# Editing a nanobody against a bacterial SDR oxidoreductase

The target is an SDR family NAD(P)-dependent oxidoreductase from Pseudomonadota, possibly one domain of the full protein, and the binder is a nanobody (VHH). All structures here are computed, and each effect on binding is estimated from the modelled interface rather than measured.

Target sequence: MRLDGKRALVTGGTAGIGLAIARALAAEGAKVILSGRDLARAEAVAATLPDAEAIAADLSRPGDQVRLIEEVAERWPDLALLVNNAGMQVNLPATGLGDAGLADQMRAEVELNLTAPALLSLGLMPVLARQDEAAVVNITSGLAIVPKRTAPVYCATKAGLRNLTRSLRFRCEDAAPTVRMIDVVMSYVDTAMTAGRSGKKISADAAAADVLSGLRRGRDIVWVGKTRVLRWLDCLLPGLATRILRNS

Starting design: QVQLVESGGGLVQAGDSLTLSCAASGRTFGLYNMGWFRQHPGKEREFVASITYDGDSTYYADSVKGRFTISRDDVKNMVYLQMNSLKPEDTAVYYCAARFPLLNPRRLEDYKYWGQGTQVTVSS

Predicted starting complex, target first:
């Protein structure tokens, strides 16, 4: 799709991959809306971009999910791009369960990583479907394909998001053919979330460049960084893929 | 950002027909699912009918199925309720309401914009 002049919403757009995507979109002439939990932070980040606005939402909260949909549809009926990037990862201890209130964290994790993308995609579809060309980008993970043992619900939510994206693509093909559903299979990216982890990381800017390339080319699936290799490794040598990634 | 104004209410006889109209304003009207509710004296508002933003699906309360028809005209920004075979128990104030898609068509709390209502009185 052409990105110049397109209205784009980026969830979790104030840091990490979301910010890198927002910057890359703005550099291509897109009109960017940054979503984040903290309005002041989102406004400060938006002020650094050529054409950006800010909106506050905690997408782990069901009330904020619906409110964000309504507000975006009313304020920006020209919305052509939705980037579902906001996410969190709940890690278990190496052994046992610890005592960190995992039930509440895991509920928030499902809401943020899976429910919010589903509701935003469906709730904003009437707006997106009116545009001559539009897209929904769902940021998934290589962990959706080969999970790791320390983040079981995270991996499950990313696998669910991949399947949701594919199911919505079928609906768009039949009923909203101007809307493309894009699955971005993300790798480890050098951000504050991954600071201190071992293993090779791709830069946030390099990952964002891959996302934009996929958008411009009209790809259904974008393989970022090492997920290009993981795709073939899991297909051909699933036991080796498991041994490499289960303890990652 | 959507404003709704009902019209077409009045006094009619049992067995008569009546058409209610809802004039909508606002640039985002076509993005909303629309509904009709009614309020009998001393009671809470109850669901009557709804229609999706694209007009493809309609829903009715059991008490009005087969007698009432909801429709919409997005060129004129109008919602209609055709009421046939009216009964004295249809006497109420009728409200037009707007709901964002994905929310429950029967649940009052899910409707964000409301008209002021129009009185329908059906005498026996």
């Amino acid at each position: 799709m052409r990105l110049d002049g397109k209205r784009a919403l980026v969830t979790g757009g104030t840091a990490g991959i979301g910010l890198a995507i927002a910057r890359a979109l703005a550099a291509e002439g897109a009109k960017v809306i940054l979503s984040g939990r903290d309005l002041a932070r989102a406004e400060a980040v938006a002020a650094t971009l050529p054409d950006a606005e800010a909106i506050a939402a905690d997408l782990s909260r069901p009330g904020d999910q619906v409110r964000l949909i309504e507000e975006v549809a009313e304020r920006w009926p020209d919305l052509a791009l939705l980037v579902n990037n906001a996410g969190m990862q709940v890690n278990l201890p190496a052994t046992g369960l610890g005592d960190a209130g995992l039930a509440d964290q895991m509920r928030a994790e499902v809401e943020l990583n899976l429910t919010a993308p589903a509701l935003l995609s469906l709730g904003l579809m009437p707006v997106l479907a009116r545009q001559d060309e539009a897209a929904v980008v769902n940021i998934t993970s290589g962990l959706a394909i080969v999970p790791k043992r320390t983040a079981p619900v995270y991996c499950a939510t990313k696998a669910g998001l991949r399947n949701l994206t594919r199911s919505l693509r079928f609906r768009c093909e039949d009923a909203a053919p101007t809307v493309r559903m894009i699955d971005v299979v993300m790798s480890y990216v050098d951000t504050a979330m991954t600071a201190g982890r071992s293993g090779k990381k791709i830069s946030a800017d390099a990952a964002a460049a891959d996302v934009l390339s996929g958008l411009r080319r009209g790809r259904d699936i974008v393989w970022v960084g090492k997920t290009r290799v993981l795709r073939w490794l899991d297909c051909l040598l699933p036991g080796l893929a498991t041994r490499i990634l289960r303890n990652s | 950002q959507v404003q709704l104004v009902e019209s077409g209410g009045g006094l009619v006889q049992a067995g008569d027909s009546l058409t209610l109209s809802c004039a909508a304003s606002g640039r985002t009207f076509g993005l909303y699912n629309m509904g009709w509710f009614r309020q009998h004296p001393g009671k809470e508002r109850e669901f009557v009918a709804s229609i999706t933003y694209d007009g493809d699906s309609t829903y009715y309360a059991d008490s009005v199925k087969g007698r009432f028809t909801i429709s919409r005209d997005d060129v004129k920004n109008m919602v209609y309720l055709q009421m046939n075979s009216l009964k004295p128990e249809d006497t109420a104030v009728y409200y037009c309401a707007a709901r964002f898609p994905l929310l429950n068509p029967r649940r009052l709390e899910d409707y964000k914009y409301w008209g002021q209502g129009t009185q329908v009185t059906v005498s026996s």

Numbering runs sequentially along each chain, not by an antibody scheme. The starting design sits against a helical surface. In CDR3, Phe100 lies against target Ile69, Glu70 and Gly123, Leu102 covers target Leu119, Leu122 and Gly123, Leu103 meets target Val66, and Lys112 forms a salt bridge with target Glu70. In CDR1, Thr28 touches target Glu74, and Leu31 rests on target Pro126, Val127 and Arg130. Tyr53 of CDR2 also meets that proline.

Each variant is built from and compared with the parent, the best design so far.

## 1. Leu31Ile/Tyr113Ser

Leu31Ile/Tyr113Ser is predicted to leave binding about the same. Binder residue 31 keeps target Pro126 but trades Val127 and Arg130 for Ala73, while residue 113 gives up a marginal contact with target Glu74. One nonpolar contact may roughly make up for the others. The parent stays.

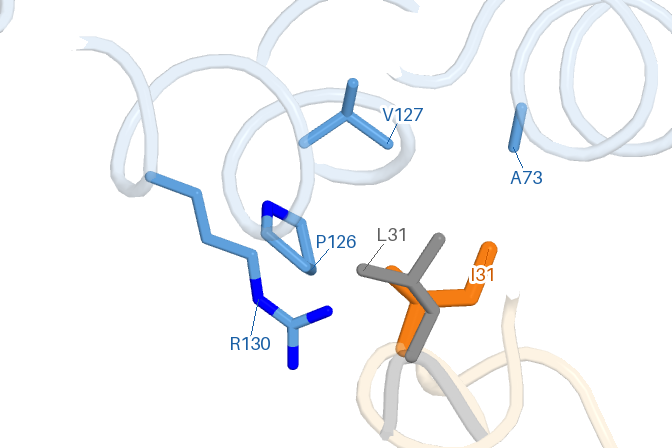
Leu31Ile near target Ala73, Pro126, Val127 and Arg130, with the old side chain gray, the new one orange and target residues blue. Dashes in these pictures mark polar contacts in a single prediction; the description keeps to bonds found in a majority of the models.

## 2. Phe100Trp/Leu102Asp

Phe100Trp/Leu102Asp is predicted to diminish binding and is dropped. The variant cannot be placed reliably, so its contacts are unknown. Aspartate would bring a charge beside target Leu119 and Leu122, and tryptophan may crowd target Ile69 and Glu70. Either could be responsible.

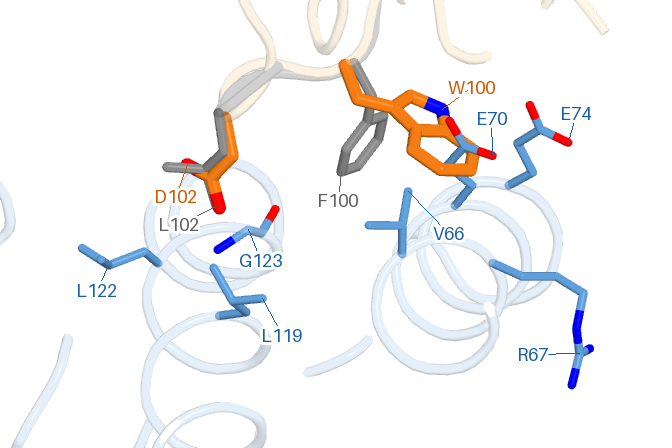
Phe100Trp/Leu102Asp laid onto the parent's pose, near target Val66, Glu70, Leu119 and Leu122.

## 3. Phe100Pro

On its own, Phe100Pro is predicted to diminish binding. No dependable pose emerges. Proline probably cannot replace the aromatic ring against target Ile69, Glu70 and Gly123, and its rigid backbone may distort CDR3. The parent keeps Phe100.

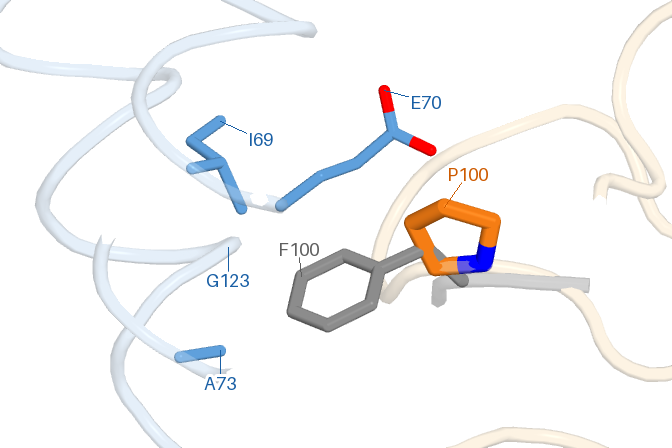
Phe100Pro beside target Ile69, Glu70, Ala73 and Gly123.

## 4. Thr28Gln/Leu102Phe

With Thr28Gln/Leu102Phe, predicted binding diminishes, and neither edit is kept. The binder's placement is uncertain. A rigid ring may fit target Leu119 and Leu122 less well than leucine does, though the longer glutamine near target Glu74 could also matter.

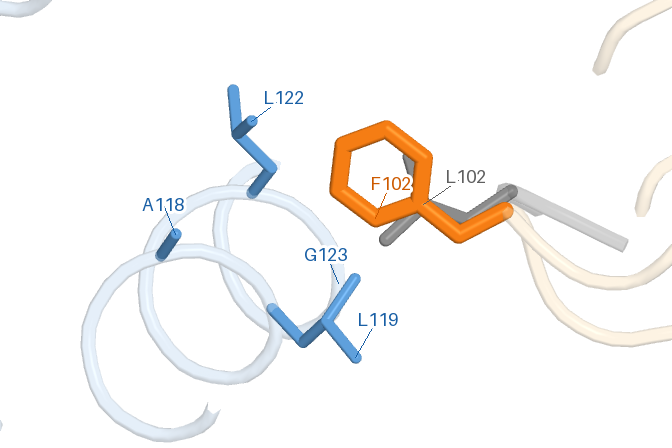
Leu102Phe with target Ala118, Leu119, Leu122 and Gly123.

## 5. Gly30Ile/Pro101Leu

Gly30Ile/Pro101Leu is predicted to boost binding greatly. Binder Gly30 only grazes target Arg130, whereas Ile30 lies across Pro126, Val127 and Arg130. Binder Pro101 has no consistent contact, while Leu101 brushes target Leu122, Gly123 and Pro126. Covering this largely nonpolar patch plausibly explains the gain, although neither edit is isolated.

Elsewhere, binder Arg27 reaches target Glu74, binder Thr28 meets target Ala73, and binder Tyr32 hydrogen-bonds to target Glu70. Binder Leu31, Phe100 and Leu103 lose their packing against target Val127, Gly123 and Val66, respectively. This variant becomes the parent.

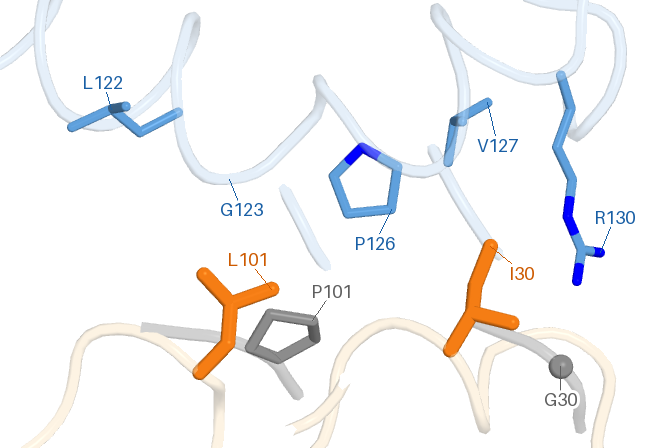
Gly30Ile/Pro101Leu with target Leu122, Gly123, Pro126, Val127 and Arg130.

## 6. Tyr32Arg/Tyr53Leu

Tyr32Arg/Tyr53Leu is predicted to diminish binding sharply. In the parent, Tyr32 hydrogen-bonds to target Glu70 and Tyr53 leans on target Pro126, but the variant has no reliable pose. Arginine could in principle pair with the glutamate, so the shape of one or both rings may matter more than charge. Both tyrosines stay.

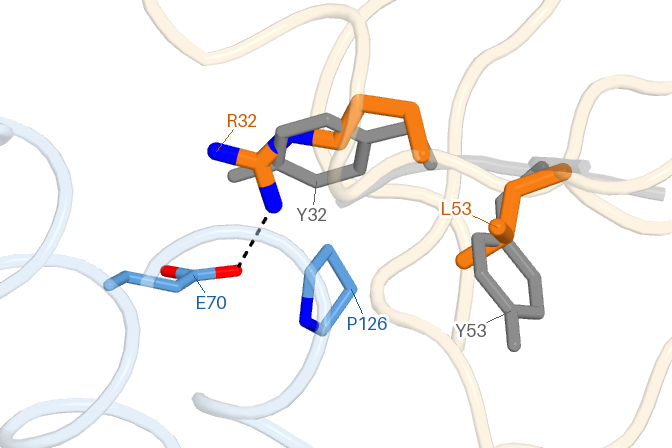
Tyr32Arg/Tyr53Leu near target Glu70 and Pro126.

## 7. Phe100Val/Leu102Tyr

For Phe100Val/Leu102Tyr, the prediction is greatly diminished binding, so the parent stands. Without a trustworthy pose, the reasons are tentative. Valine may be too short to span target Val66, Ile69 and Glu70 as phenylalanine does, and tyrosine would add bulk and a hydroxyl beside target Leu119 and Leu122.

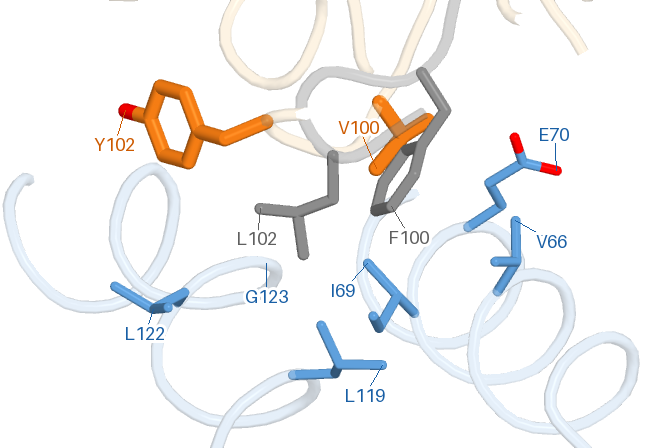
Phe100Val/Leu102Tyr among target Val66, Ile69, Glu70, Leu119 and Leu122.

## 8. Leu101Met

The single edit Leu101Met is predicted to boost binding. Leucine only skims target Leu122, Gly123 and Pro126, while methionine settles against the last two. Its longer, unbranched chain probably reaches the surface left open by the glycine's lack of a side chain. Met101 is carried forward.

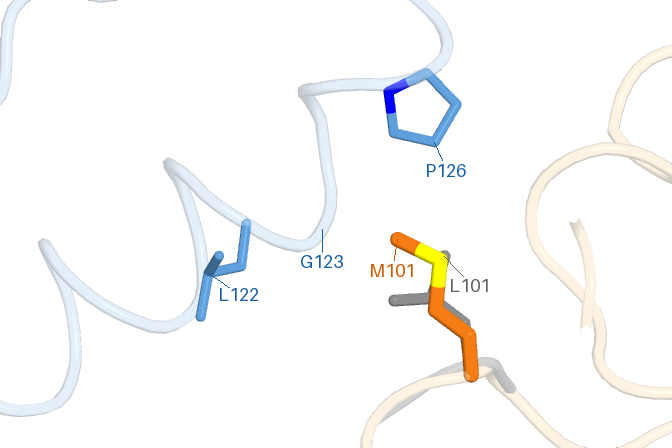
Leu101Met beside target Leu122, Gly123 and Pro126.

## 9. Thr28Ile/Lys112Arg

Thr28Ile/Lys112Arg leaves predicted binding essentially unchanged. Binder residue 28 keeps target Ala73 and Glu74 and adds Glu70, but residue 112 loses its salt bridge to target Glu70. The effects may cancel, or both may be small. Neither edit is adopted.

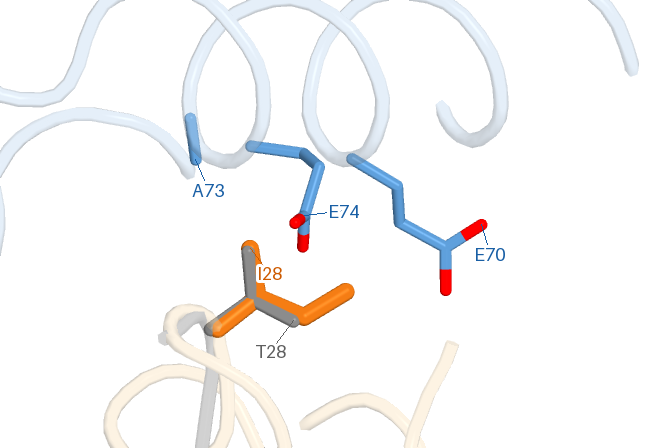
Thr28Ile with target Glu70, Ala73 and Glu74.

## 10. Arg27Met/Leu103Ile

Arg27Met/Leu103Ile is predicted to diminish binding severely and is discarded. The parent's Arg27 lies against target Glu74 and Pro77, forming a salt bridge with the glutamate and a hydrogen bond to its backbone. The variant's pose is unresolved, but a methionine side chain could supply neither polar link. Binder Leu103 only grazes target Val66, which makes position 27 the likelier, though unproven, cause.

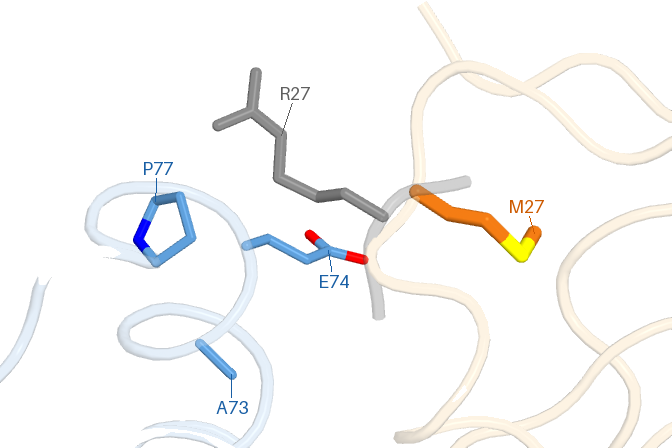
Arg27Met near target Ala73, Glu74 and Pro77.

## 11. Arg27Tyr/Leu102Tyr

Together, Arg27Tyr/Leu102Tyr are predicted to diminish binding greatly. The edits replace the arginine holding target Glu74 and the leucine covering target Leu119 and Leu122, and no credible pose results. Both variants containing Tyr102 fare badly, but each carries a second edit, so the cause remains open. The parent is retained.

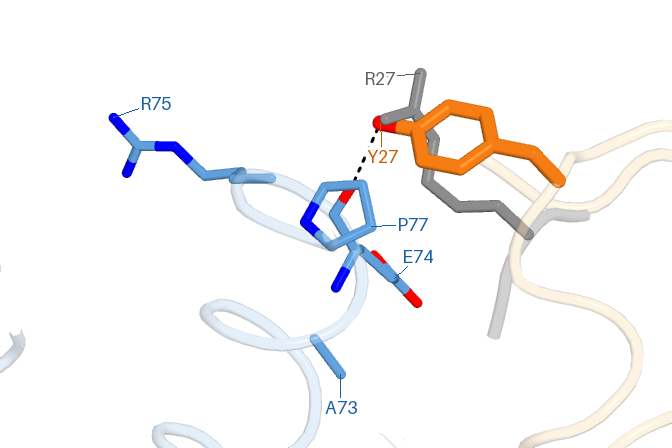
Arg27Tyr near target Ala73, Glu74, Arg75 and Pro77.

## 12. Leu31His/Met101Gln

Leu31His/Met101Gln is predicted to diminish binding steeply and is set aside. Local contacts do not explain this: His31 keeps target Ala73 and Pro126 and adds Val127, while Gln101 keeps target Pro126 and hydrogen-bonds to the Gly123 backbone. Burying polar groups on this patch may be costly. Binder Arg27 also loses its backbone hydrogen bond to target Glu74 and its packing against Glu74 and Pro77, although binder Phe100 and Leu103 gain contacts.

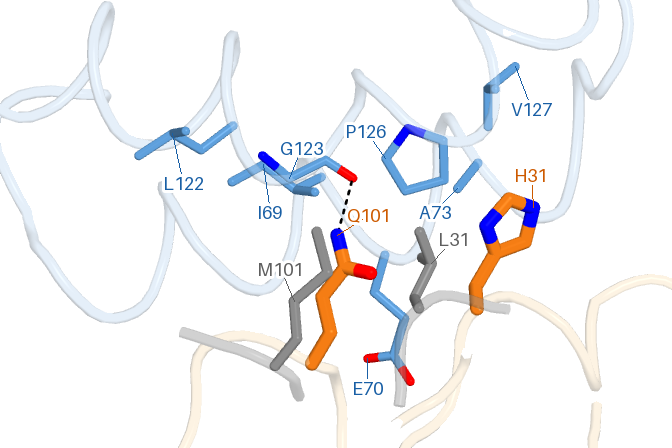
Leu31His/Met101Gln with target Ala73, Gly123, Pro126 and Val127.

## 13. Arg27Asn/Leu31Ile

Arg27Asn/Leu31Ile is predicted to boost binding. Asn27 gives up the salt bridge but still contacts target Glu74 and Pro77, keeps the hydrogen bond to the glutamate's backbone, and adds one from its own backbone. Binder residue 31 stays on target Pro126 and moves from Ala73 to Glu70. That glutamate gains a hydrogen bond from binder Tyr113 and loses its salt bridge with binder Lys112.

Positive charge at position 27 thus appears dispensable. Leu31Ile also featured in the neutral first variant, but with another parent and partner, so neither edit earns sole credit. Both enter the parent.

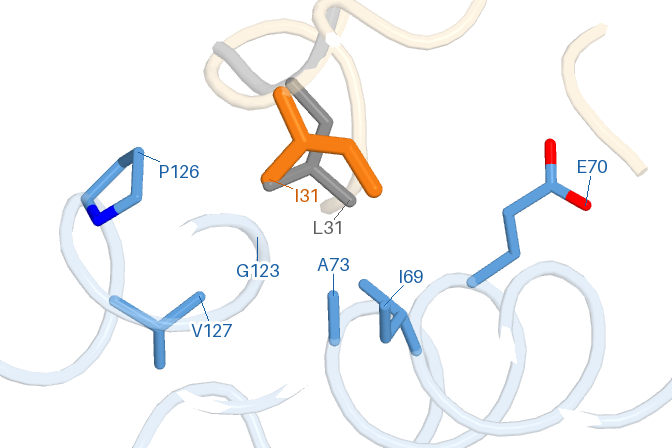
Leu31Ile among target Glu70, Ala73, Pro126 and Val127.

## 14. Ile30Tyr/Leu102Trp

With Ile30Tyr/Leu102Trp, binding is predicted to diminish. Tyr30 meets the same target residues as isoleucine, while Trp102 keeps target Leu119 and exchanges Leu122 for Ile69 and Gly123. Binder Phe100 and Met101 gain contacts and the Lys112 salt bridge returns. However, binder Asn27 loses target Pro77 and the hydrogen bond from its own backbone, and binder Ile31 leaves target Glu70. The larger rings may nudge CDR1 out of place. The parent stays.

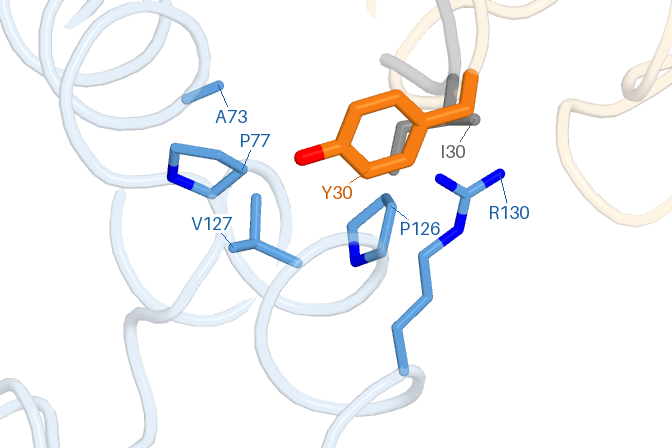
Ile30Tyr beside target Pro126, Val127 and Arg130.

## 15. Ile30Val/Tyr32Pro

Ile30Val/Tyr32Pro is predicted to diminish binding drastically and is not kept. The complex cannot be modelled with confidence. Proline cannot reproduce the tyrosine's hydrogen bond to target Glu70 and may bend CDR1, while valine offers less surface to target Pro126, Val127 and Arg130.

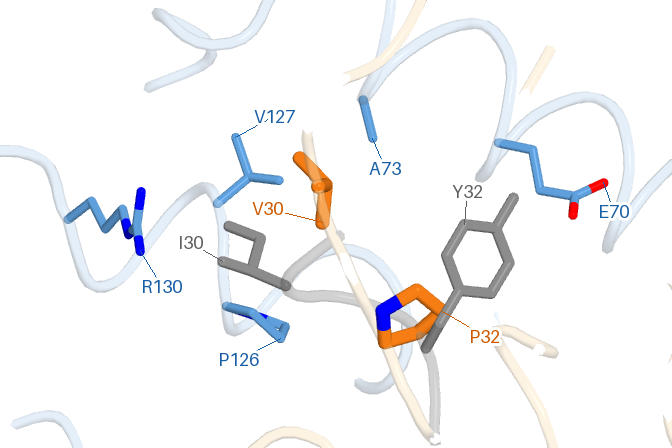
Ile30Val/Tyr32Pro laid onto the parent's pose, near target Glu70, Pro126, Val127 and Arg130.

## The final design

The best design is variant 13, which differs from the start by Arg27Asn/Gly30Ile/Leu31Ile/Pro101Met. It is predicted to bind far better than the start, with a confidently modelled interface.

Final sequence: QVQLVESGGGLVQAGDSLTLSCAASGNTFIIYNMGWFRQHPGKEREFVASITYDGDSTYYADSVKGRFTISRDDVKNMVYLQMNSLKPEDTAVYYCAARFMLLNPRRLEDYKYWGQGTQVTVSS

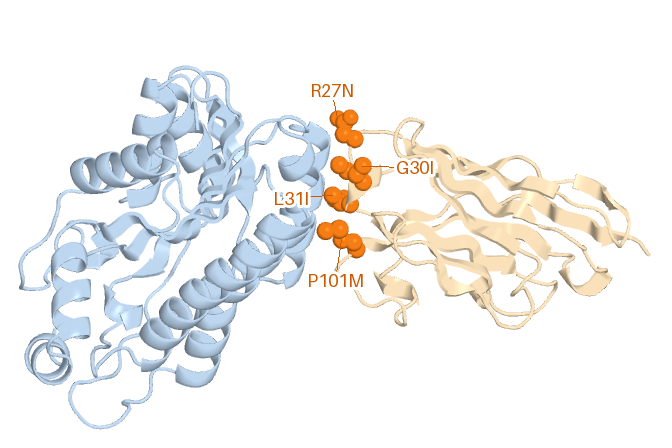
The final complex, with the target pale blue, the binder pale orange and side chains that differ from the start as orange spheres.

## What this target wants

The predictions favor nonpolar cover over target Gly123, Pro126 and Val127, supplied by isoleucines at binder positions 30 and 31 and methionine at 101, with Tyr53 alongside. They also favor keeping binder Phe100 against target Val66 and Ile69, and binder Leu102 against target Leu119 and Leu122.

At the acidic residues, neutral hydrogen-bonding partners appear sufficient: binder Asn27 for target Glu74, and binder Tyr32 and Tyr113 for target Glu70.

In the binder, the predictions disfavor proline at 100. With less certainty, because the edits come in pairs, they also argue against other replacements of Phe100, aspartate or aromatic rings at 102, methionine or tyrosine at 27, polar side chains at 31 and 101, and removing Tyr32.